A nanobody against a bacterial ABM domain-containing protein

The starting design is a nanobody that lies across helices and a strand of its target, a bacterial ABM domain-containing protein.

Target: MSKVSMVGKITCKDGQGDAMEAVFADMVAACKDESGLEIYSYHRGDNNTYWFFALMTNQEAMKGHGQNDAMKQAMAAFGSVMAAPPEMHVTTPVVANGFDC

Starting binder: QLQLVESGGGLVQAGGSLRLSCTASGSTLIMGWFRQGPGKEREFVASIMVLYDVTYYADSVKGRFTISRDNAKNTLYLQMNSLKSEDTAVYYCAANPGTPSPDGGWHWGKGTRVTVSS

The predicted pose of the binder on its target:
């Protein structure tokens, strides 16, 4: 079966970029032991936007990621720095260099 | 297509409480409440990231409103306490099932009216 991915966008309050990136760092660190989370990255875009990609081995790994208490704890800081609710999409990788689909 | 059905709106006196409900017909990644007051643009009120069970609130409602979800009923709630006249609005349930749609992945309910009298 194909792996499962998520792509999304997070919009930051003006002037809160450093704080937002610190939250991302805490979130990524909280997931370091999730063997089923194969790639997890945050990317700085234009106009106070950040974009993320997550690659999970399967649906079971995605469910486990959602139940990671350390991740939930790290995410608590989002409320002070987000300008809008996140946009998220569950996707299926079709073709890639750098990882197996 | 994902369907969202709100209920629970009504007339309430300032300082009072009201609970809104929204039942979704399918799975969602993010659910939330938005509102549009008279002569104003639609604004964010509260959201829950379903995968993580993590909630976020607009500053104007923090400490007064509580968003929650009943997974078994696929129902989103907004408990509104200490209501003020500026909370008067049409409240919209919104959800993002994680699949593309014309409105950026968001689906909207028809709204439920809340009127706070002084």
């Amino acid at each position: 079966m194909s792996k499962v991915s998520m792509v999304g966008k997070i919009t930051c309050k003006d002037g809160q970029g450093d704080a937002m990136e610190a939250v991302f760092a805490d979130m990524v660190a909280a997931c370091k032991d999730e063997s089923g989370l194969e790639i997890y990255s945050y990317h700085r875009g234009d106009n106070n936007t950040y974009w993320f990609f997550a690659l999970m081995t399967n649906q079971e790994a995605m469910k486990g990621h959602g139940q990671n208490d350390a991740m939930k704890q790290a995410m608590a800081a989002f409320g002070s720095v987000m300008a809008a609710p996140p946009e998220m999409h569950v996707t299926t990788p079709v073709v890639a260099n750098g990882f197996d689909c | 297509q994902l369907q969202l059905v709100e209920s629970g709106g009504g007339l309430v006196q300032a300082g009072g409480s009201l609970r809104l409900s929204c039942t979704a017909s399918g799975s969602t990644l993010i659910m939330g409440w938005f509102r549009q007051g008279p002569g104003k643009e639609r604004e964010f009120v509260a959201s829950i990231m379903v995968l993580y069970d993590v909630t976020y609130y607009a500053d104007s409602v923090k400490g007064r409103f509580t968003i929650s979800r009943d997974n078994a009923k696929n129902t989103l709630y907004l408990q509104m306490n200490s209501l003020k006249s500026e909370d008067t609005a049409v409240y919209y349930c919104a959800a993002n099932p994680g699949t593309p749609s014309p409105d950026g992945g968001w689906h909207w309910g028809k709204g439920t009216r809340v009127t706070v009298s002084s």

Numbering runs sequentially along each chain, not by an antibody scheme. All structures and outcomes here are computed predictions, not measurements.

On the helical side, binder Y52 hydrogen-bonds to target H65 and rests against G66, M71 and M75, with binder M49, L51, V54 and Y56 making contacts nearby. Along the strand, binder L29 and I30 meet target M88, and binder G98 pairs backbones with target V90. Binder F44 and W106 touch P85 in a target loop. Each variant is compared with the template, the best design so far.

1. Q: The S47R variant and the template bind about equally. True or false? A: False; predicted binding is far worse. Serine only grazes target P85, and with arginine no reliable pose emerges. The longer side chain may be hard to accommodate in this template.

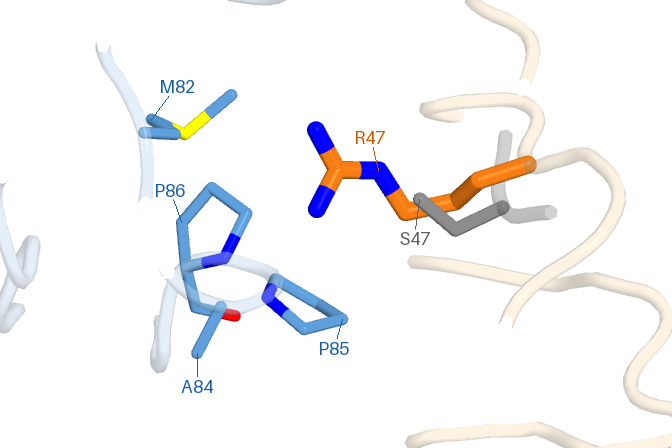
S47R is shown near target M82, P85 and P86, with the old side chain gray, the new one orange and target residues blue. These views use one predicted model apiece and draw its polar contacts as dashes; the text follows the consensus of the predictions, so the two can differ.

2. Q: Your call on Y52M: keep, cut or indifferent? A: Cut; modelled binding worsens. The binder cannot be placed with confidence, perhaps because methionine lacks both the hydroxyl to bond with target H65 and the ring to lie against the helices.

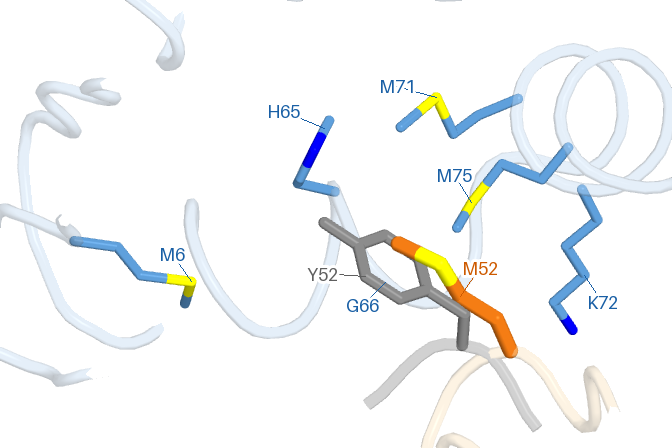
Y52M is shown with target H65, G66, M71 and M75.

3. Q: Should W106Y count as a gain-of-binding variant? A: Yes, it is predicted to gain binding. Tryptophan leans on target P85, whereas tyrosine touches E87 and hydrogen-bonds to the P86 backbone. Binder N96 also gains a bond to the target M88 backbone. Satisfying these backbone groups plausibly helps, and this variant becomes the template.

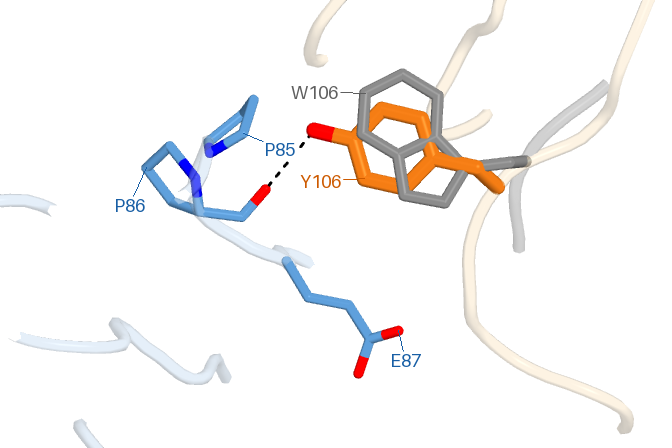
W106Y appears beside target P85, P86 and E87.

4. Q: How does S47R with T99R look for binding? A: Promising: computed binding improves, and both swaps carry forward. Position 47 moves its contact from target P85 to P86, while position 99, previously without a steady partner, hydrogen-bonds to target T92. Binder F44 lets go of target P85. Since S47R failed alone, its effect seems to depend on binder Y106, R99 or both.

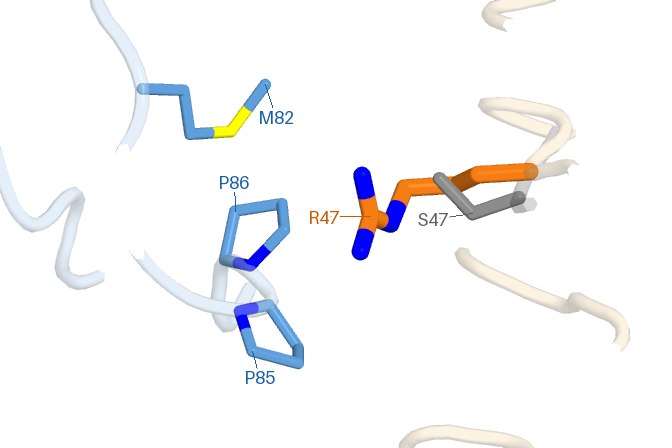
S47R appears with target M82, P85 and P86.

5. Q: I30L with N96I leaves binding about the same. True or false? A: False; expected binding is much weaker, and the pose shifts. Position 30 keeps target P86 but loses E87 and M88. Binder I96 touches target M88, but has no amide to hydrogen-bond with its backbone. Either swap could be responsible.

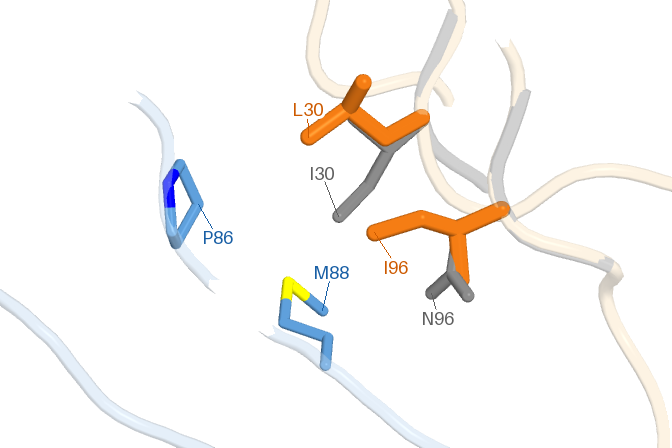
N96I and I30L are shown with target P86 and M88, the old binder laid onto the new pose.

6. Q: Keep, cut or indifferent on R47S, Y52F, R99T and Y106F together? A: Cut; predicted binding falls sharply. The phenylalanines lack hydroxyls, and the bonds to target H65 and P86 vanish, although binder F52 still lies against the helices. Bonds to target H89, V90 and T92 go too, suggesting that packing alone cannot replace this polar network.

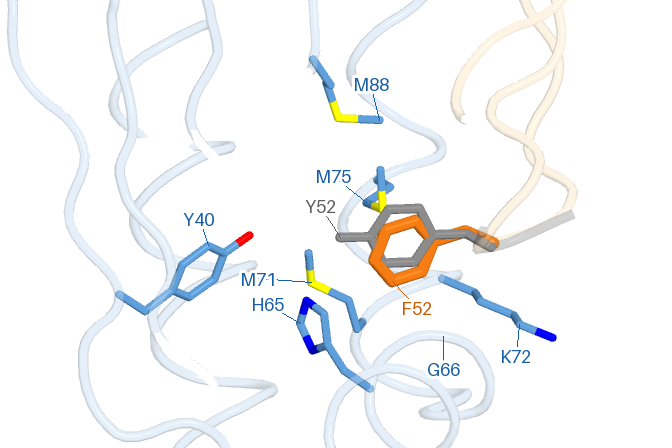
Y52F is drawn among target H65, G66, M71, K72 and M75.

7. Q: Is Y52L a gain-of-binding variant? A: No, it is predicted to lose heavily. Tyrosine spans target H65, M71, M75 and M88, while leucine yields no dependable pose. Being hydrophobic is apparently not enough here.

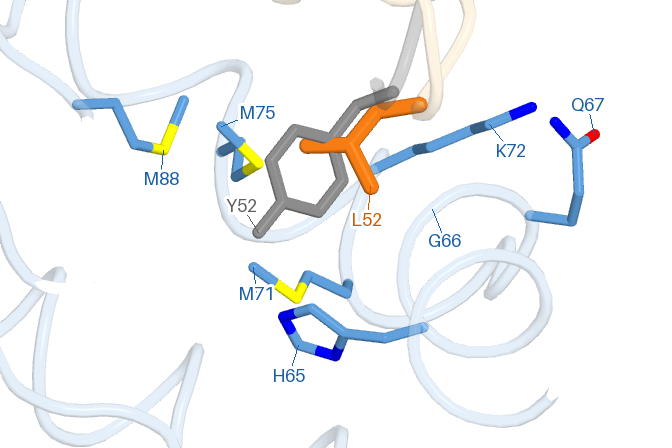
Y52L is drawn with target H65, M71, M75 and M88.

8. Q: How do R47S, G98L, R99T and G104S look together? A: Poor; modelled binding deteriorates greatly. Binder L98 reaches target M62 and binder S104 makes a backbone hydrogen bond with target H89, but the bonds to V90 and T92 disappear. The new contacts seem not to repay the loosened hold there.

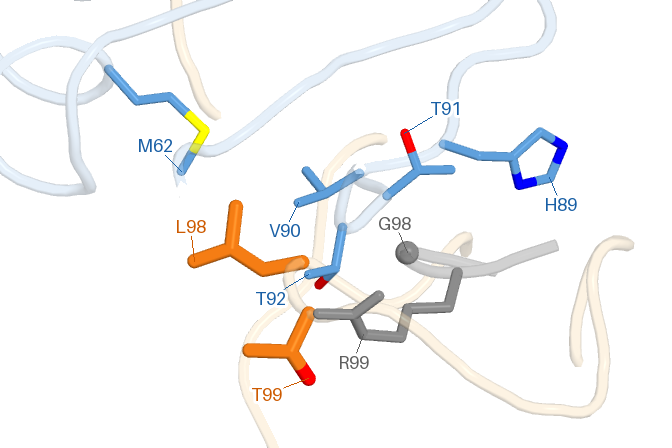
G98L and R99T appear with target M62, H89, V90 and T92.

9. Q: A variant with M49F, L51F, T55P and G98F binds about as well as the template. True or false? A: False; it is predicted to bind better, and all four swaps join the template. Binder F49 adds target F78 and M82 to its contacts, and binder F51 adds target H65 and M88. Binder F98 keeps the backbone bond to target V90 and now packs there too. Position 55 has no steady contact before or after. The rings probably fill this methionine-rich surface more fully, though no single swap can take the credit.

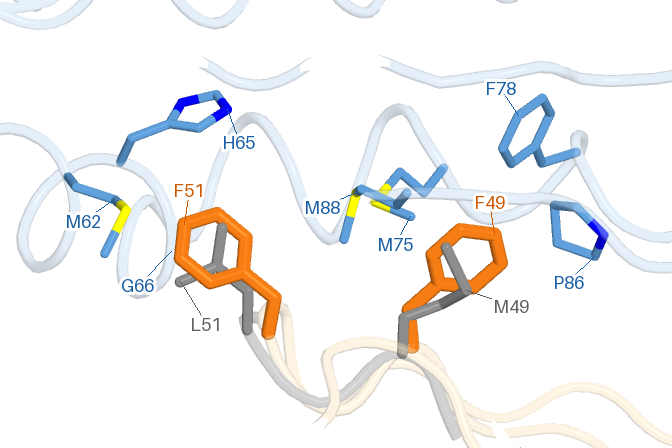
L51F and M49F are shown with target M62, H65, M75, F78 and M88.

10. Q: Your call on Y52V: keep, cut or indifferent? A: Cut; computed binding is far worse, with no convincing pose. Valine is probably too short to bridge target H65 and M88, and its side chain cannot hydrogen-bond.

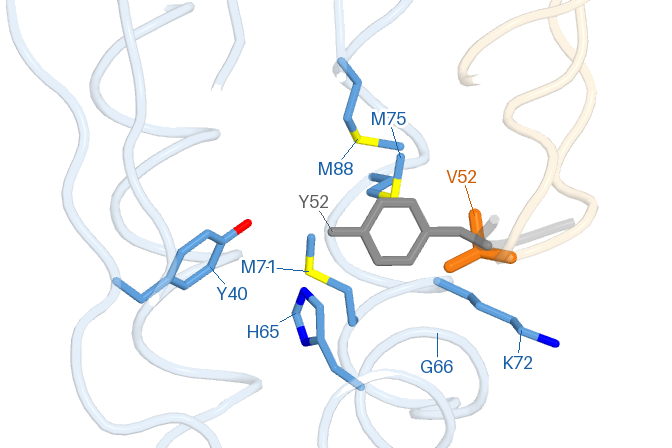
Y52V is laid onto the template's pose near target H65, M75 and M88.

11. Q: Does I30P gain binding? A: No, the predicted loss is large. Isoleucine lies along target P86, E87 and M88, whereas the proline variant has no settled placement. Proline may distort the binder's loop as well as remove packing.

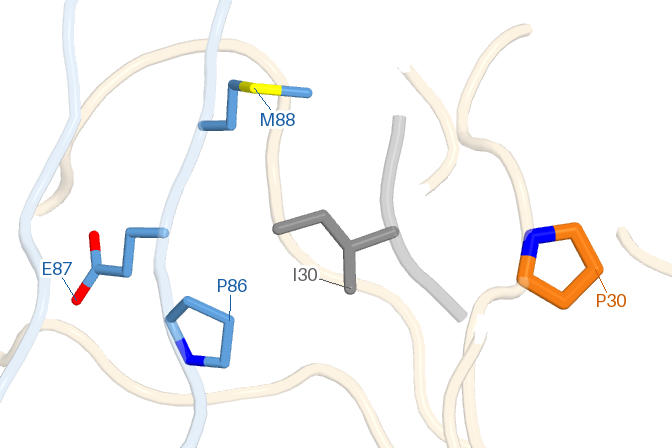
I30P is laid onto the template's pose beside target P86, E87 and M88.

12. Q: How does R99D look for binding? A: Poor; expected binding drops steeply. Aspartate loses the bond to target T92 and finds no steady partner, while binder N96 and P97 lose contacts with target H89. Arginine's reach or charge may help hold the whole loop against the strand.

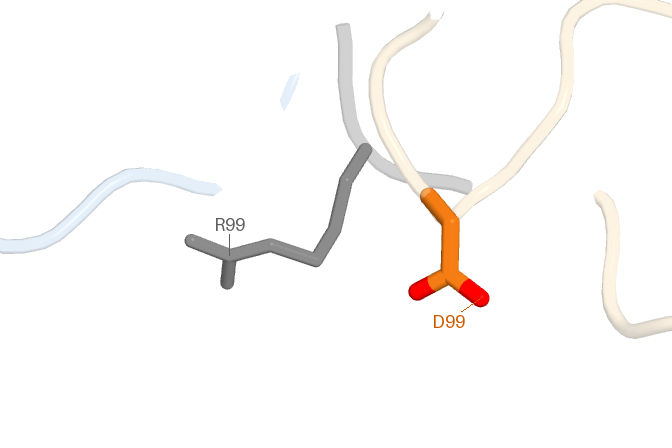
R99D is shown with the old binder laid onto the new pose and no target residue close enough to draw.

13. Q: F98M with Y106W makes little difference to binding. True or false? A: False; modelled binding is much worse. The template bonds to target V90 and P86 through these positions, and the variant has no trustworthy pose. That fits the earlier preference for binder Y106, though F98M may contribute.

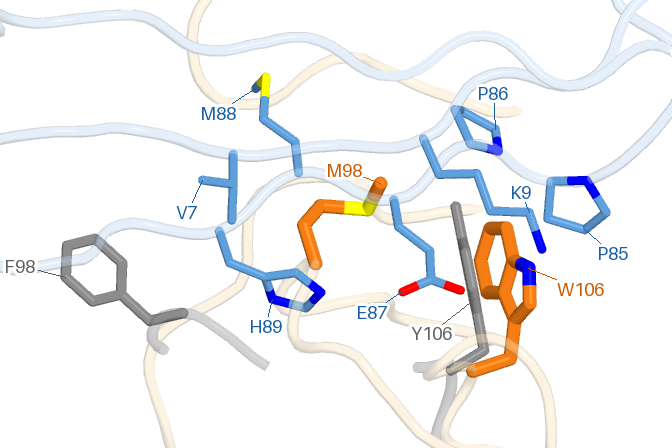
F98M and Y106W are laid onto the template's pose near target P85 through H89.

14. Q: Keep, cut or indifferent on I30W, F51L, Y52D and F98H? A: Cut; predicted binding worsens greatly, and the pose is uncertain. Three of the replaced residues touch target M88. Aspartate's charge is probably unwelcome among the target's methionines, but the four effects cannot be separated.

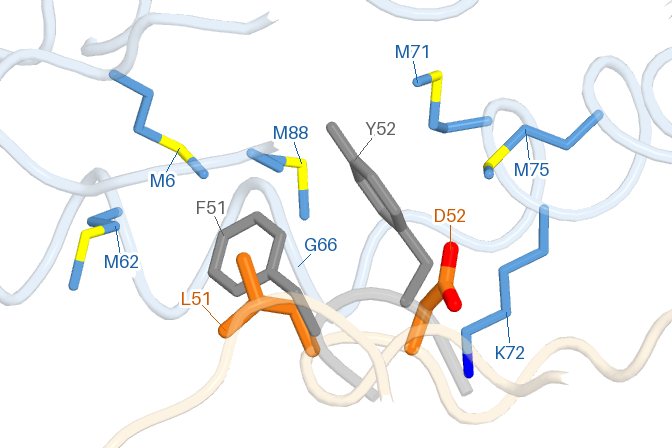
Y52D and F51L are laid onto the template's pose near target M62, M71, M75 and M88.

15. Q: Should Y52M count as a gain on the present template? A: No, computed binding is far weaker. Again no reliable pose replaces tyrosine's hold on target H65 and its neighbors, so the added rings nearby do not appear to compensate.

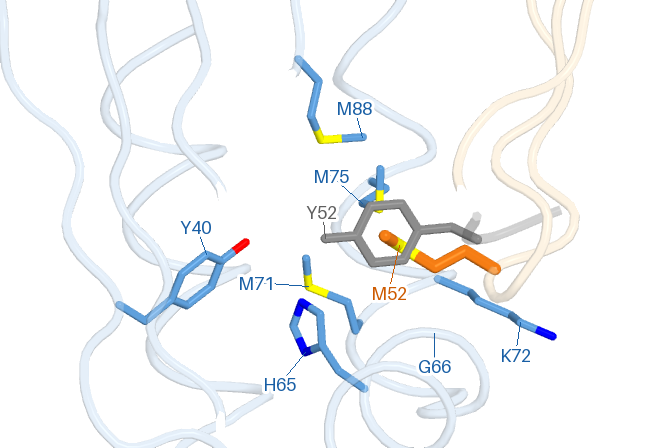
Y52M appears among target Y40, H65, M71, M75 and M88.

16. Q: How does V54T with N96Q look? A: Poor; predicted binding deteriorates badly, leaving no clear pose. Binder V54 rests on target K72 and M75, and binder N96 bonds to the target backbone at P86 and M88. Threonine adds polarity and glutamine adds length, and either might spoil a close fit.

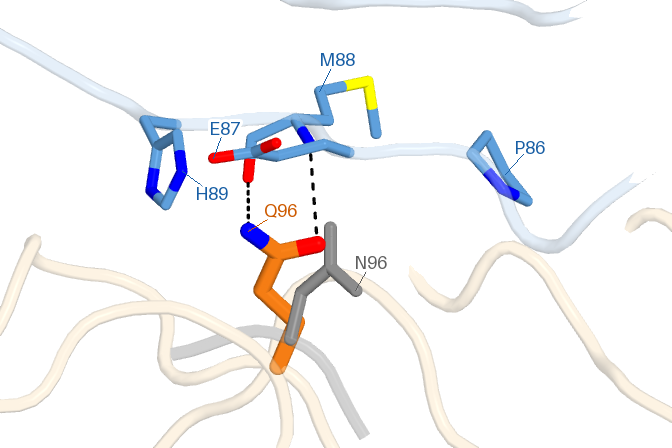
N96Q is drawn beside target P86, E87, M88 and H89.

17. Q: R47S, F49M, F98R and R99T together leave binding level. True or false? A: False; the variant is expected to bind far worse. Binder M49 no longer reaches target F78 or M82, binder R98 loses the backbone bond to target V90, and positions 47 and 99 make no steady contact. The damage is probably shared.

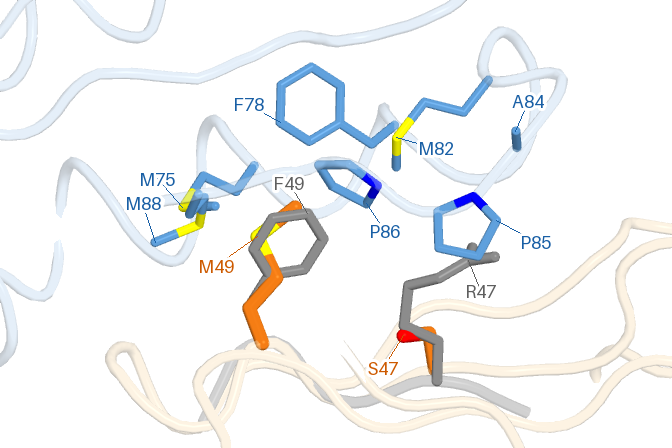
F49M and R47S appear with target M75, F78, M82 and P86.

18. Q: Your call on F49M, F98G, R99T and G104S: keep, cut or indifferent? A: Cut; modelled binding falls a long way. Glycine preserves the backbone bond to target V90, but packing on V90, F78 and M82 is lost, as is the bond to T92. Binder S104 only brushes the strand. The backbone bond alone seems insufficient.

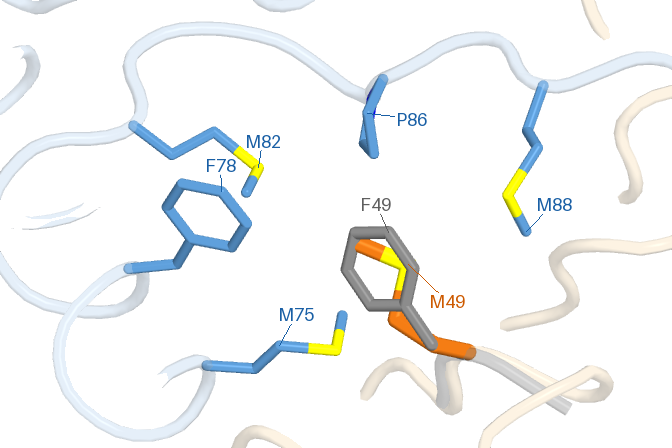
F49M is shown with target M75, F78, M82, P86 and M88.

19. Q: Do F49W, F51L, F98H and G105Y make a gain-of-binding variant? A: No, predicted binding is much poorer. Three well-packed phenylalanines are replaced, and a ring arrives where glycine only skims target E87. Crowding is possible, but without a credible pose the contacts cannot settle the cause.

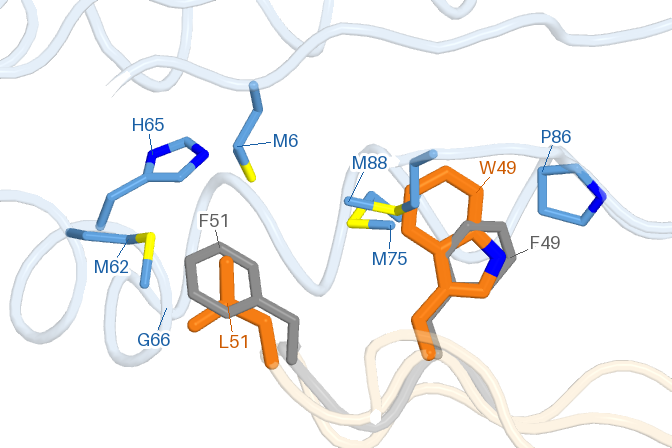
F49W and F51L are drawn with target M62, H65, M75, P86 and M88.

The best design is variant 9, which carries S47R, M49F, L51F, T55P, G98F, T99R and W106Y. It has a confidently modelled interface and is predicted to bind far better than the start.

Final binder: QLQLVESGGGLVQAGGSLRLSCTASGSTLIMGWFRQGPGKEREFVARIFVFYDVPYYADSVKGRFTISRDNAKNTLYLQMNSLKSEDTAVYYCAANPFRPSPDGGYHWGKGTRVTVSS

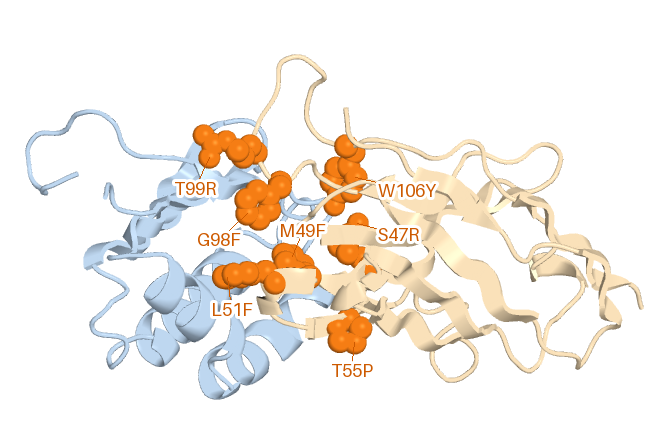
The final complex shows the target in pale blue and the binder in pale orange, with side chains that differ from the start as orange spheres.

What does this target want from a binder? Against its methionine-rich helical side, the predictions favor aromatic rings. The clearest case is binder Y52, which combines broad packing with a hydrogen bond to target H65. Binder F49 and F51 extend that packing, though their support comes from combined swaps.

Along target P85 to T92, the predictions favor hydrogen bonds, many to backbone: tyrosine at binder position 106, asparagine at 96, backbone pairing through F98, and arginine at 99. Binder I30 and R47 add packing, with R47 succeeding only alongside Y106 and R99.

The predictions disfavor non-aromatic side chains at binder position 52, proline at 30, aspartate at 99, and combinations that strip away the rings or the hydrogen bonds along the target's strand.